Scientist: The target is a non-specific serine/threonine protein kinase from Thermoprotei.

Target sequence: MEERINSLIEEIRNIKRDLQIERVLGIGAEAVIVLSRWMEFRVVAKYRYSKRYRDPKLDKILRRKRTVNEAKVLVACKNNGIPVPSLLYLDDEQSLLLIEYIEGKRVRDFVPNREKNALENLFMKIGEYVGMMHAYNIIHGDLTLSNILLVGDMMFFIDFGLSEFSNELEKQGVDVHILMRAIENMWPLHSSKLIEHFFKGYEKVRGLGTTNKVKLKVTEIRKRGRYIAERRKE

Starting binder: MIFLFFQIVLNAFLDMLLKPPEDRAVQREAIKNYLEAARIKNPKRLDEFEELLKESKEKFKGDEEMQKTIEEMEEVLEGLKK

In silico complex, binder last:
Amino acid sequence: MEERINSLIEEIRNIKRDLQIERVLGIGAEAVIVLSRWMEFRVVAKYRYSKRYRDPKLDKILRRKRTVNEAKVLVACKNNGIPVPSLLYLDDEQSLLLIEYIEGKRVRDFVPNREKNALENLFMKIGEYVGMMHAYNIIHGDLTLSNILLVGDMMFFIDFGLSEFSNELEKQGVDVHILMRAIENMWPLHSSKLIEHFFKGYEKVRGLGTTNKVKLKVTEIRKRGRYIAERRKE
Amino acid sequence: MIFLFFQIVLNAFLDMLLKPPEDRAVQREAIKNYLEAARIKNPKRLDEFEELLKESKEKFKGDEEMQKTIEEMEEVLEGLKK
């Protein structure tokens, strides 16, 4: 693990020599993410490394396509008023992104104190922004509480690595379902109220008719999950 | 510092112009974001950048490809002043 991480860091250094890598923020199945300095800026470098189990030509095409897609989604979000980190650099041939470093707290680490309705108001605002994403045909693809950062009164959506452009109701429902599961896991006693506020915010943007279609789709997705789990008990 | 900044931006534009046109829009936005971040952090940086750009336009007067690149850079800078 450590030797593989060091090898990936060296690959990044060879691709972008003016980057001063400070530390690894994460390594996943698709990419390594490092905190770096680039000139006077702190940036997040996201590098999609090669996969030996793929044909080399196909691997390069897929890594480039996914890197360019993530960059396009980030630009589309920012241009449409959805709070995301700024894209600062794209090397599509080497599958490298440099993205603004957002120093904030994850929503999963949010601790409500004495403010009444603080968490409910937060999820109403999240609902508004997710509604905007879907209205602009953007699917986040990984809407977890770790991928929403708070900076004072502001928030930022991060990690668009599984994102895509789509107007499909099924994909919008999956996006919302992922977030609903995250809320239920984190706040099991309060989740119904938080989800209610999320949908209030979502409805402000999408309207009642579309919101009801998304709610129905989420119900369908959840029923499929229960059916599968019940069959496994057998 | 200013010459390294100019070189980074120039190289980014040169790399962009070598790409197929459908891929240029995203890279152009990335360069625009980088320039805007630099303006916020140090407003003098873009003034110095503009001066170097004017000098480069004269220095490379016979170089059609460099002139096209400089014009693209000028266009992005004008967009940021809006």

All structures and binding effects discussed here come from computation, not measurement.

True or false: F5→N with R45→Y would cost the binder some of its binding.

Colleague: True, predicted binding drops sharply, and the variant has no reliable pose. Binder F5, in helix 1, only grazes target M39, while R45, in helix 3, forms a salt bridge with target E40. Tyrosine cannot supply that positive charge, though either mutation could be responsible. The starting sequence remains the working design.

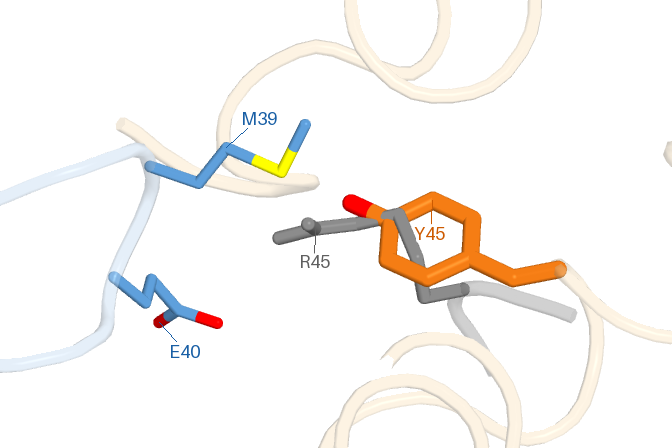
R45→Y is shown near target M39 and E40, with the old side chain gray, the new one orange and target residues blue. Each close-up shows one of several predicted models, with close polar atoms joined by dashes; only those that persist from model to model count as bonds in the text.

Scientist: E29→D with A30→M would impair recognition of the target. True?

Colleague: True, modelled recognition is severely impaired, again without a dependable pose, so neither is kept. In the binder's helix 2, E29 rests against target V75, and A30 against target L87 and L88. Aspartate shortens the reach, and methionine may be too large for the space alanine occupies.

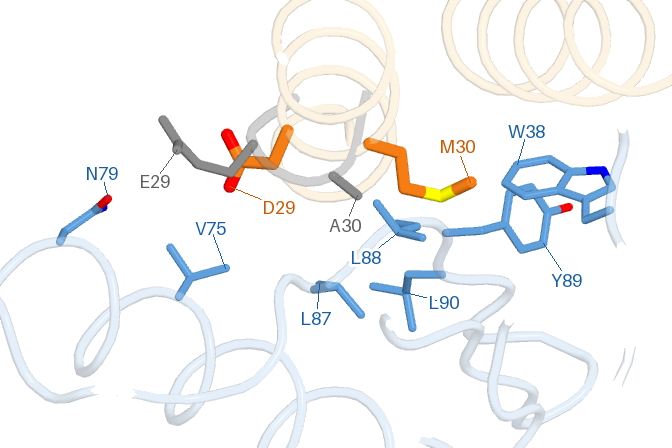
A30→M and E29→D are overlaid on the earlier design's pose, near target V75, L87 and L88.

Scientist: Choose one label for I8→S with D15→L: beneficial, detrimental or neutral.

Colleague: Beneficial, by prediction, and this becomes the working design. In helix 1, binder position 8 trades a hydrophobic contact with target M39 for hydrogen bonds from serine to target D18 and W38. Position 15 loses its charge and lightly brushes target L90 as well as Y89, a setting that plausibly suits leucine. Binder K19 also gains a salt bridge to target E93. The credit cannot be divided.

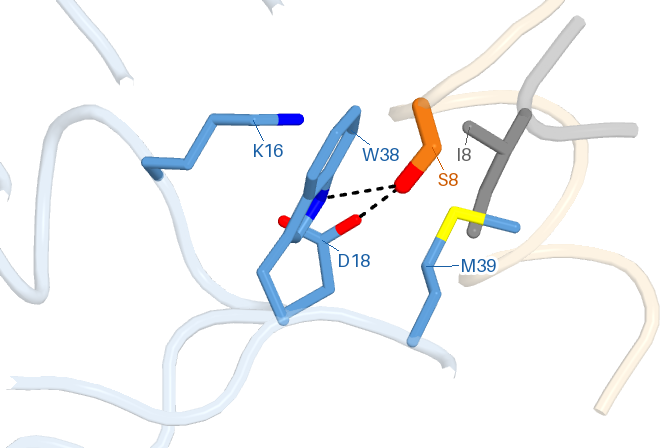
I8→S is shown with target K16, D18, W38 and M39.

Scientist: True or false: D23→I with A37→L would weaken binding.

Colleague: False, the binder is predicted to gain binding, and both carry forward. Both lie in helix 2. Binder D23 forms a salt bridge with target R64, but isoleucine instead lies against target V68 and D92, removing a negative charge from that acidic neighborhood. Leucine at 37 keeps alanine's contact with target F41 and also reaches target L88 and E100. Fuller nonpolar packing probably outweighs the lost bridge.

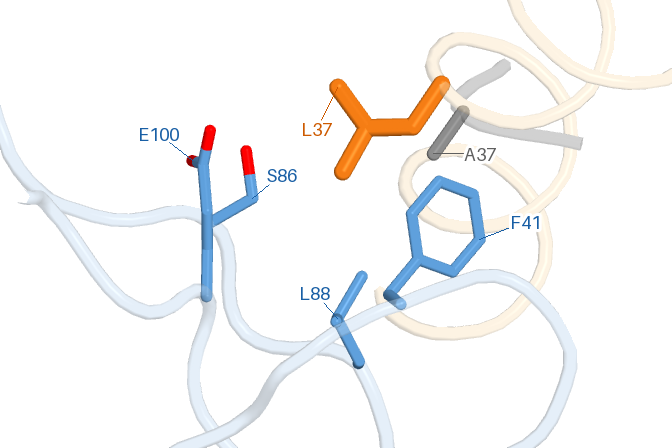
A37→L is shown with target F41, S86, L88 and E100.

Scientist: Would V26→F with Q27→N impair recognition?

Colleague: Yes, computed recognition suffers, and the working design stands. Binder V26, in helix 2, nestles against target A71 and L90; phenylalanine keeps L90 and meets K72, but loses A71. Asparagine at 27 preserves glutamine's hydrogen bond to the target's L90 backbone but gives up packing against that residue. Both may fit less snugly.

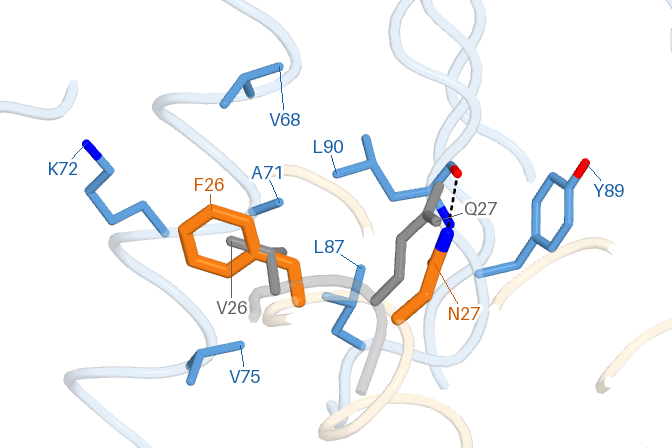
V26→F and Q27→N are shown near target A71, K72 and L90.

Scientist: Is L4→I with N11→D beneficial, detrimental or neutral?

Colleague: Beneficial in the predictions, so both join the working design. Neither helix 1 position holds a steady contact with the target, before or after. Elsewhere, binder L15 settles against target Y89 and D91, and binder K19 regains a salt bridge to target E93. The effect may be indirect; the mutated residues' own contacts do not explain it.

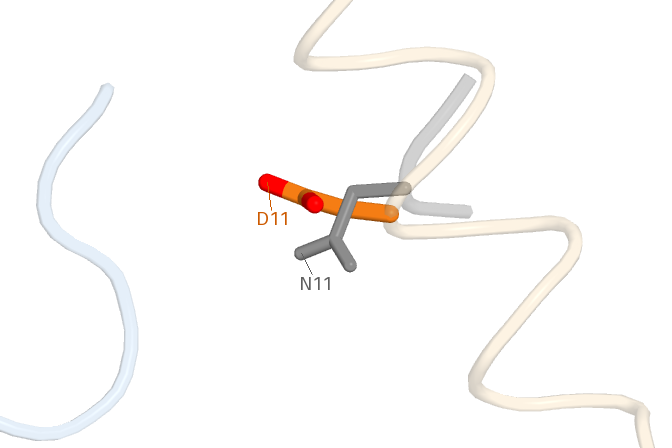
N11→D is shown, with no target residue close enough to draw.

Scientist: True or false: V26→I with A38→L would cost some binding.

Colleague: True, modelled binding is lost, and both are dropped. Binder V26 now touches target A71, K72 and L90, and the larger isoleucine loses A71. Leucine at 38, in helix 2, presses against target E40 and F41, which alanine only skims, but binder S8 loses its hydrogen bond to target D18. Added contact in one place need not improve the whole.

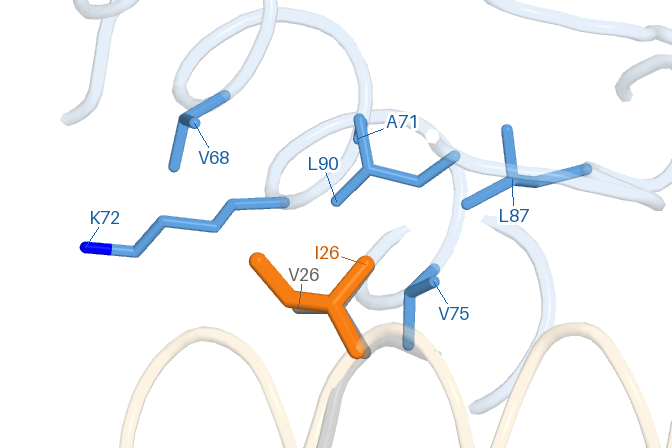
V26→I is shown with target V68, A71, K72 and L90.

Scientist: V26→I with K44→P would impair recognition. True?

Colleague: True, recognition is expected to decline, so the working design stays. Isoleucine again misses target A71. Binder position 44 has no lasting target contact as either residue, but proline lacks a backbone hydrogen-bond donor and could disturb helix 3.

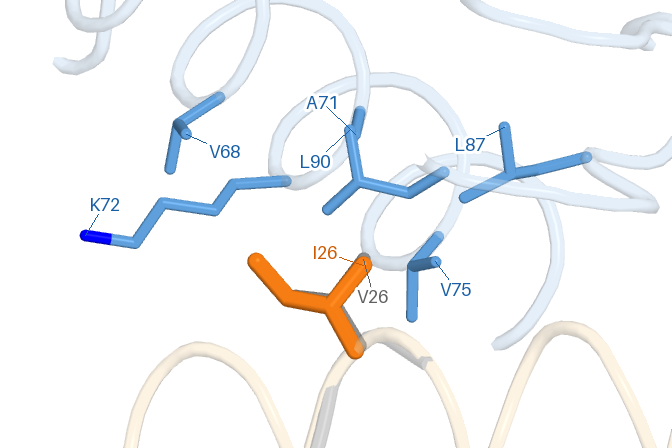
V26→I is shown beside target A71, K72, V75 and L90.

Scientist: Which label fits V26→I with R45→K?

Colleague: Detrimental, as computed, and neither is adopted. Target A71 is lost once more. Lysine at binder position 45 keeps the charge but loses the salt bridge to target E40, perhaps because it is shorter than arginine. V26→I never appears alone, but its recurrence with three different partners suggests valine fits better.

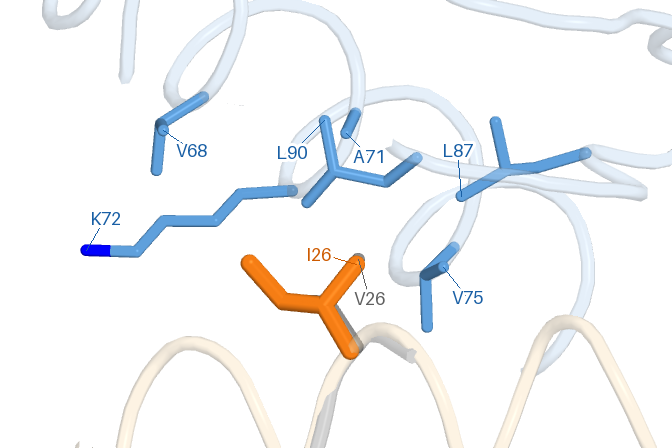
V26→I is shown among target A71, K72, L87 and L90.

Scientist: True or false: L15→W with I23→V would reduce binding.

Colleague: True, predicted binding falls, and the working design is unchanged. Binder L15 sits against target Y89 and D91, whereas tryptophan, despite its size, makes only glancing contact. Valine at 23 still meets target V68 and D92, so the contacts point more toward position 15, without proving it.

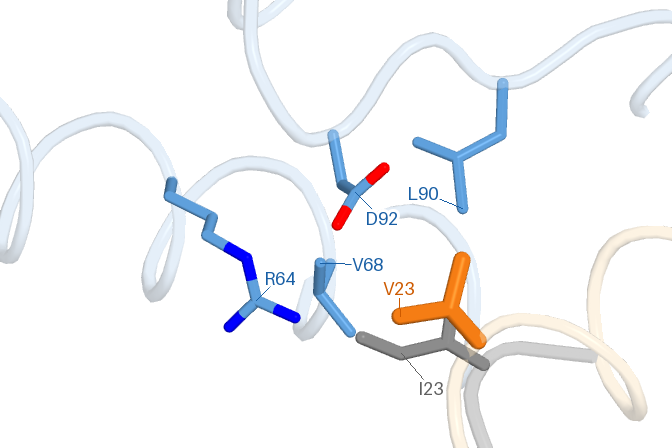
I23→V is shown with target R64, V68, L90 and D92.

Scientist: Would Y34→S with K41→E impair recognition?

Colleague: Yes, severely in the predictions, and both are discarded. Binder Y34, in helix 2, spreads across target W38, M39, E40 and F41 and hydrogen-bonds to E40; little serine retains only W38. Binder K41 lies against target E40 and F41, but glutamate makes no stable contact, possibly repelled by E40. Both mutations strip the same patch.

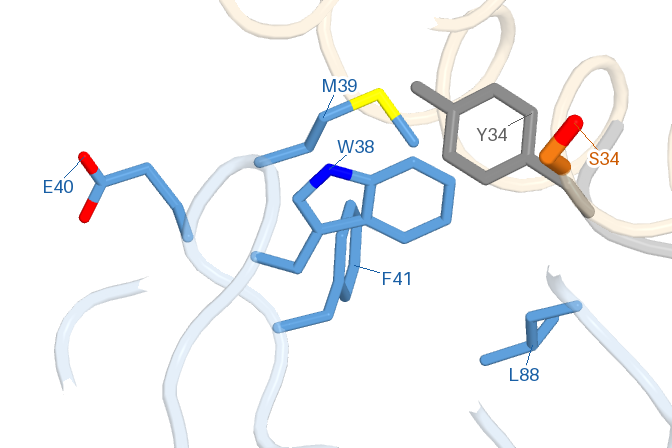
Y34→S is shown with target W38, M39, E40, F41 and L88.

Scientist: Choose a label for L15→D with I23→V.

Colleague: Detrimental, by prediction, so neither carries forward. Aspartate at binder position 15 loses leucine's hold on target Y89 and D91, and a negative charge is likely unwelcome near D91. This time valine at 23 also loses target V68, keeping only D92.

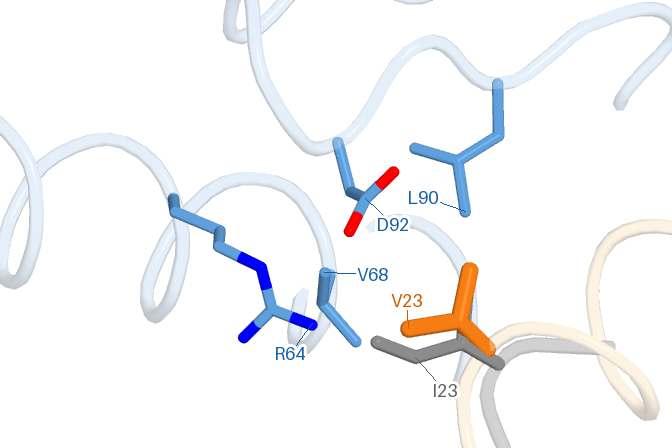
I23→V is shown beside target V68 and D92.

Scientist: True or false: E29→A with K41→R would cost some binding.

Colleague: False, computed binding stays about level, and without a gain the working design stands. Alanine at binder position 29 still touches target V75, suggesting that glutamate's charge is dispensable. Arginine at 41 stays positive, keeps contact with target F41 and hydrogen-bonds to the target's E40 backbone.

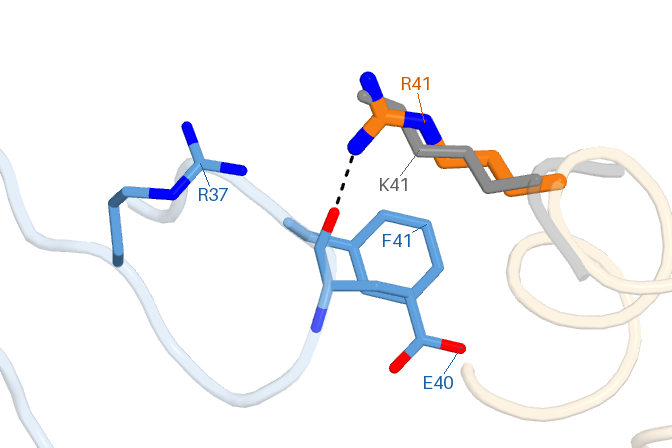
K41→R is shown with target R37, E40 and F41.

Scientist: A30→L with Y34→E would impair recognition. True?

Colleague: True, modelled recognition collapses, leaving no trustworthy pose, and neither is kept. Leucine may crowd target L87 and L88, where binder A30 fits. Glutamate at 34 removes the ring covering target W38 through F41 and would bring a like charge toward target E40.

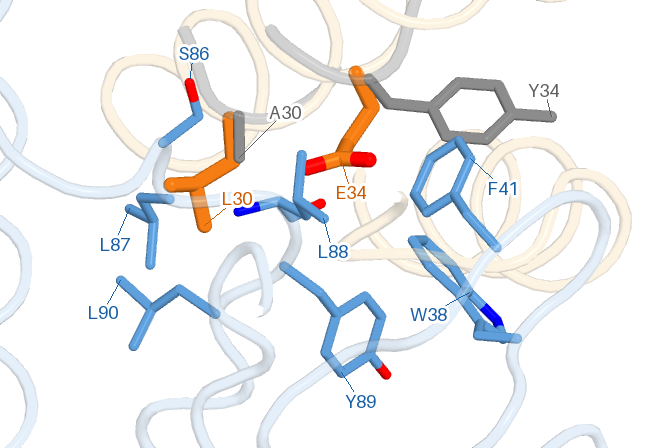
Y34→E and A30→L are overlaid on the earlier design's pose, near target W38, F41, L87 and L88.

Scientist: Is K19→L with E29→Y beneficial, detrimental or neutral?

Colleague: Strongly detrimental in the predictions, so the working design holds. Binder K19, in the loop between helices 1 and 2, forms salt bridges with target D92 and E93; leucine forms neither and only brushes D92. Tyrosine at 29 keeps target V75 and adds N79. The lost charge pairing is a plausible cause, though the bulky ring could contribute.

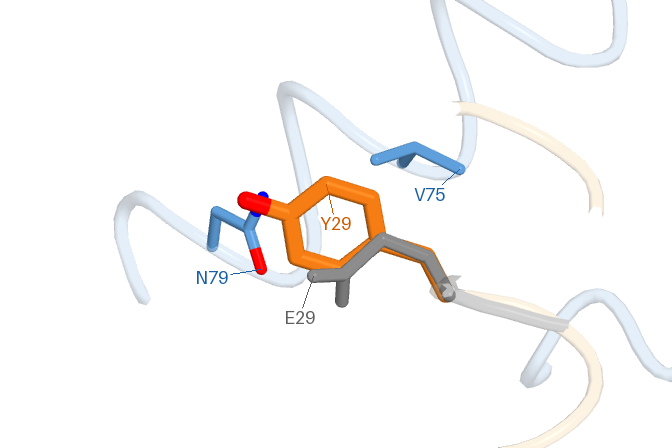
E29→Y is shown with target V75 and N79.

Scientist: True or false: A30→L with L37→I would weaken binding.

Colleague: True, expected binding drops steeply, with no credible pose, and both are rejected. Binder L37 contacts target F41 and E100, and isoleucine's earlier branch point may suit that spot poorly. Yet every enlargement of binder A30 so far accompanies a lost pose, which suggests little room against target L87 and L88.

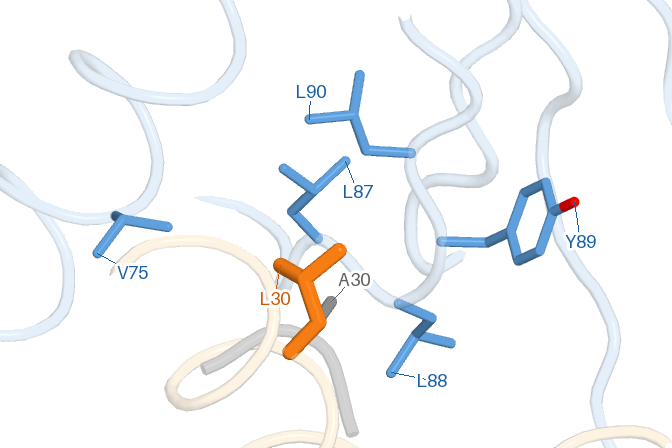
A30→L is shown with target V75, L87, L88, Y89 and L90.

Scientist: Would K41→M with R45→Y impair recognition?

Colleague: Yes, computed recognition is much poorer, and the working design remains. Methionine at binder position 41 still lies against target E40 and F41, but tyrosine at 45 replaces the salt bridge to E40 with a faint touch. Binder Y34 also loses its hydrogen bond there. Removing both positive charges probably leaves that acidic residue poorly matched.

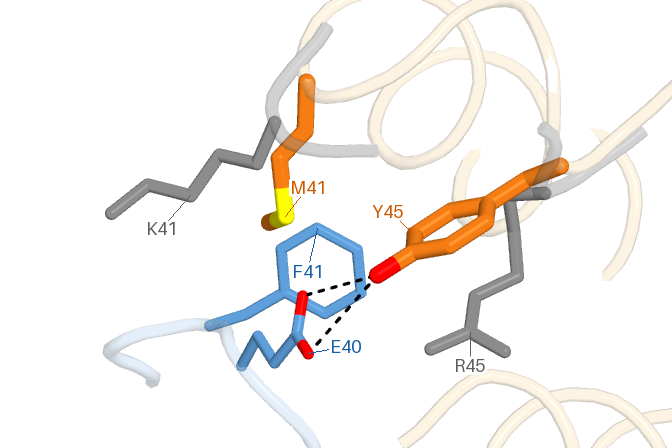
K41→M and R45→Y are shown with target E40 and F41.

Scientist: Which label fits F5→L with L37→F?

Colleague: Detrimental, by a wide predicted margin, so neither is retained. Binder position 5 loses its slight touch on target M39. Phenylalanine at 37 adds target S86 and L88 to F41 and E100, but binder L15 loses target Y89 and D91, and binder Q27 loses its packing against target L90. The ring may shift the binder, or losing F5 may disturb its fold; the contacts do not settle it.

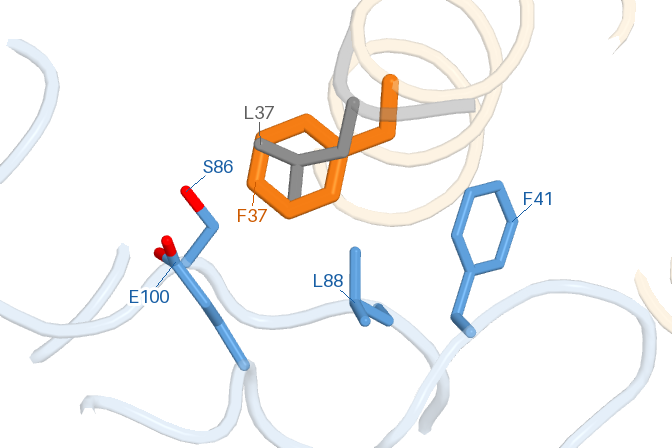
L37→F is shown with target F41, S86, L88 and E100.

Scientist: Which design comes out best overall?

Colleague: The one carrying L4→I, I8→S, N11→D, D15→L, D23→I and A37→L. It is predicted to bind far better than the start, with a confidently modelled interface.

Final binder: MIFIFFQSVLDAFLLMLLKPPEIRAVQREAIKNYLELARIKNPKRLDEFEELLKESKEKFKGDEEMQKTIEEMEEVLEGLKK

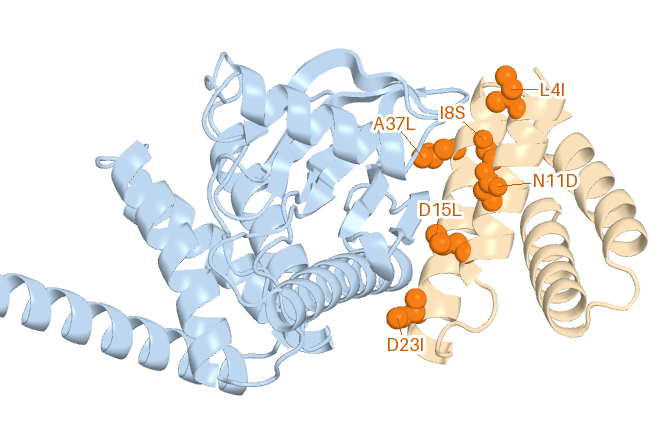
The whole final complex shows the target in pale blue, the binder in pale orange and the side chains that differ from the start as orange spheres.

Scientist: What does this target want from a binder?

Colleague: The predictions favor closely fitted side chains along binder helix 2: isoleucine at 23 against target V68, valine at 26 against target A71 and L90, glutamine at 27 at target L90, and a small alanine at 30 against target L87 and L88. Further along, they favor tyrosine at 34 across target W38 through F41, and leucine at 37 against target F41. Binder N33, never varied, hydrogen-bonds to the target's L87 backbone.

Around that center, they favor positive charges facing the target's acids: lysine at 19 for D92 and E93, and lysine or arginine at 41 plus arginine at 45 for E40. In helix 1, they favor serine at 8 for target D18 and leucine at 15 for target Y89 and D91. Position 29 appears to tolerate alanine.

Since the mutations come in pairs, each single-position preference is an inference. With that caution, the predictions argue against extra bulk at 26 or 30, large rings at 15 or 37, acids at 15, 23 or 41, removing the ring at 34, and neutralizing 19 or 45.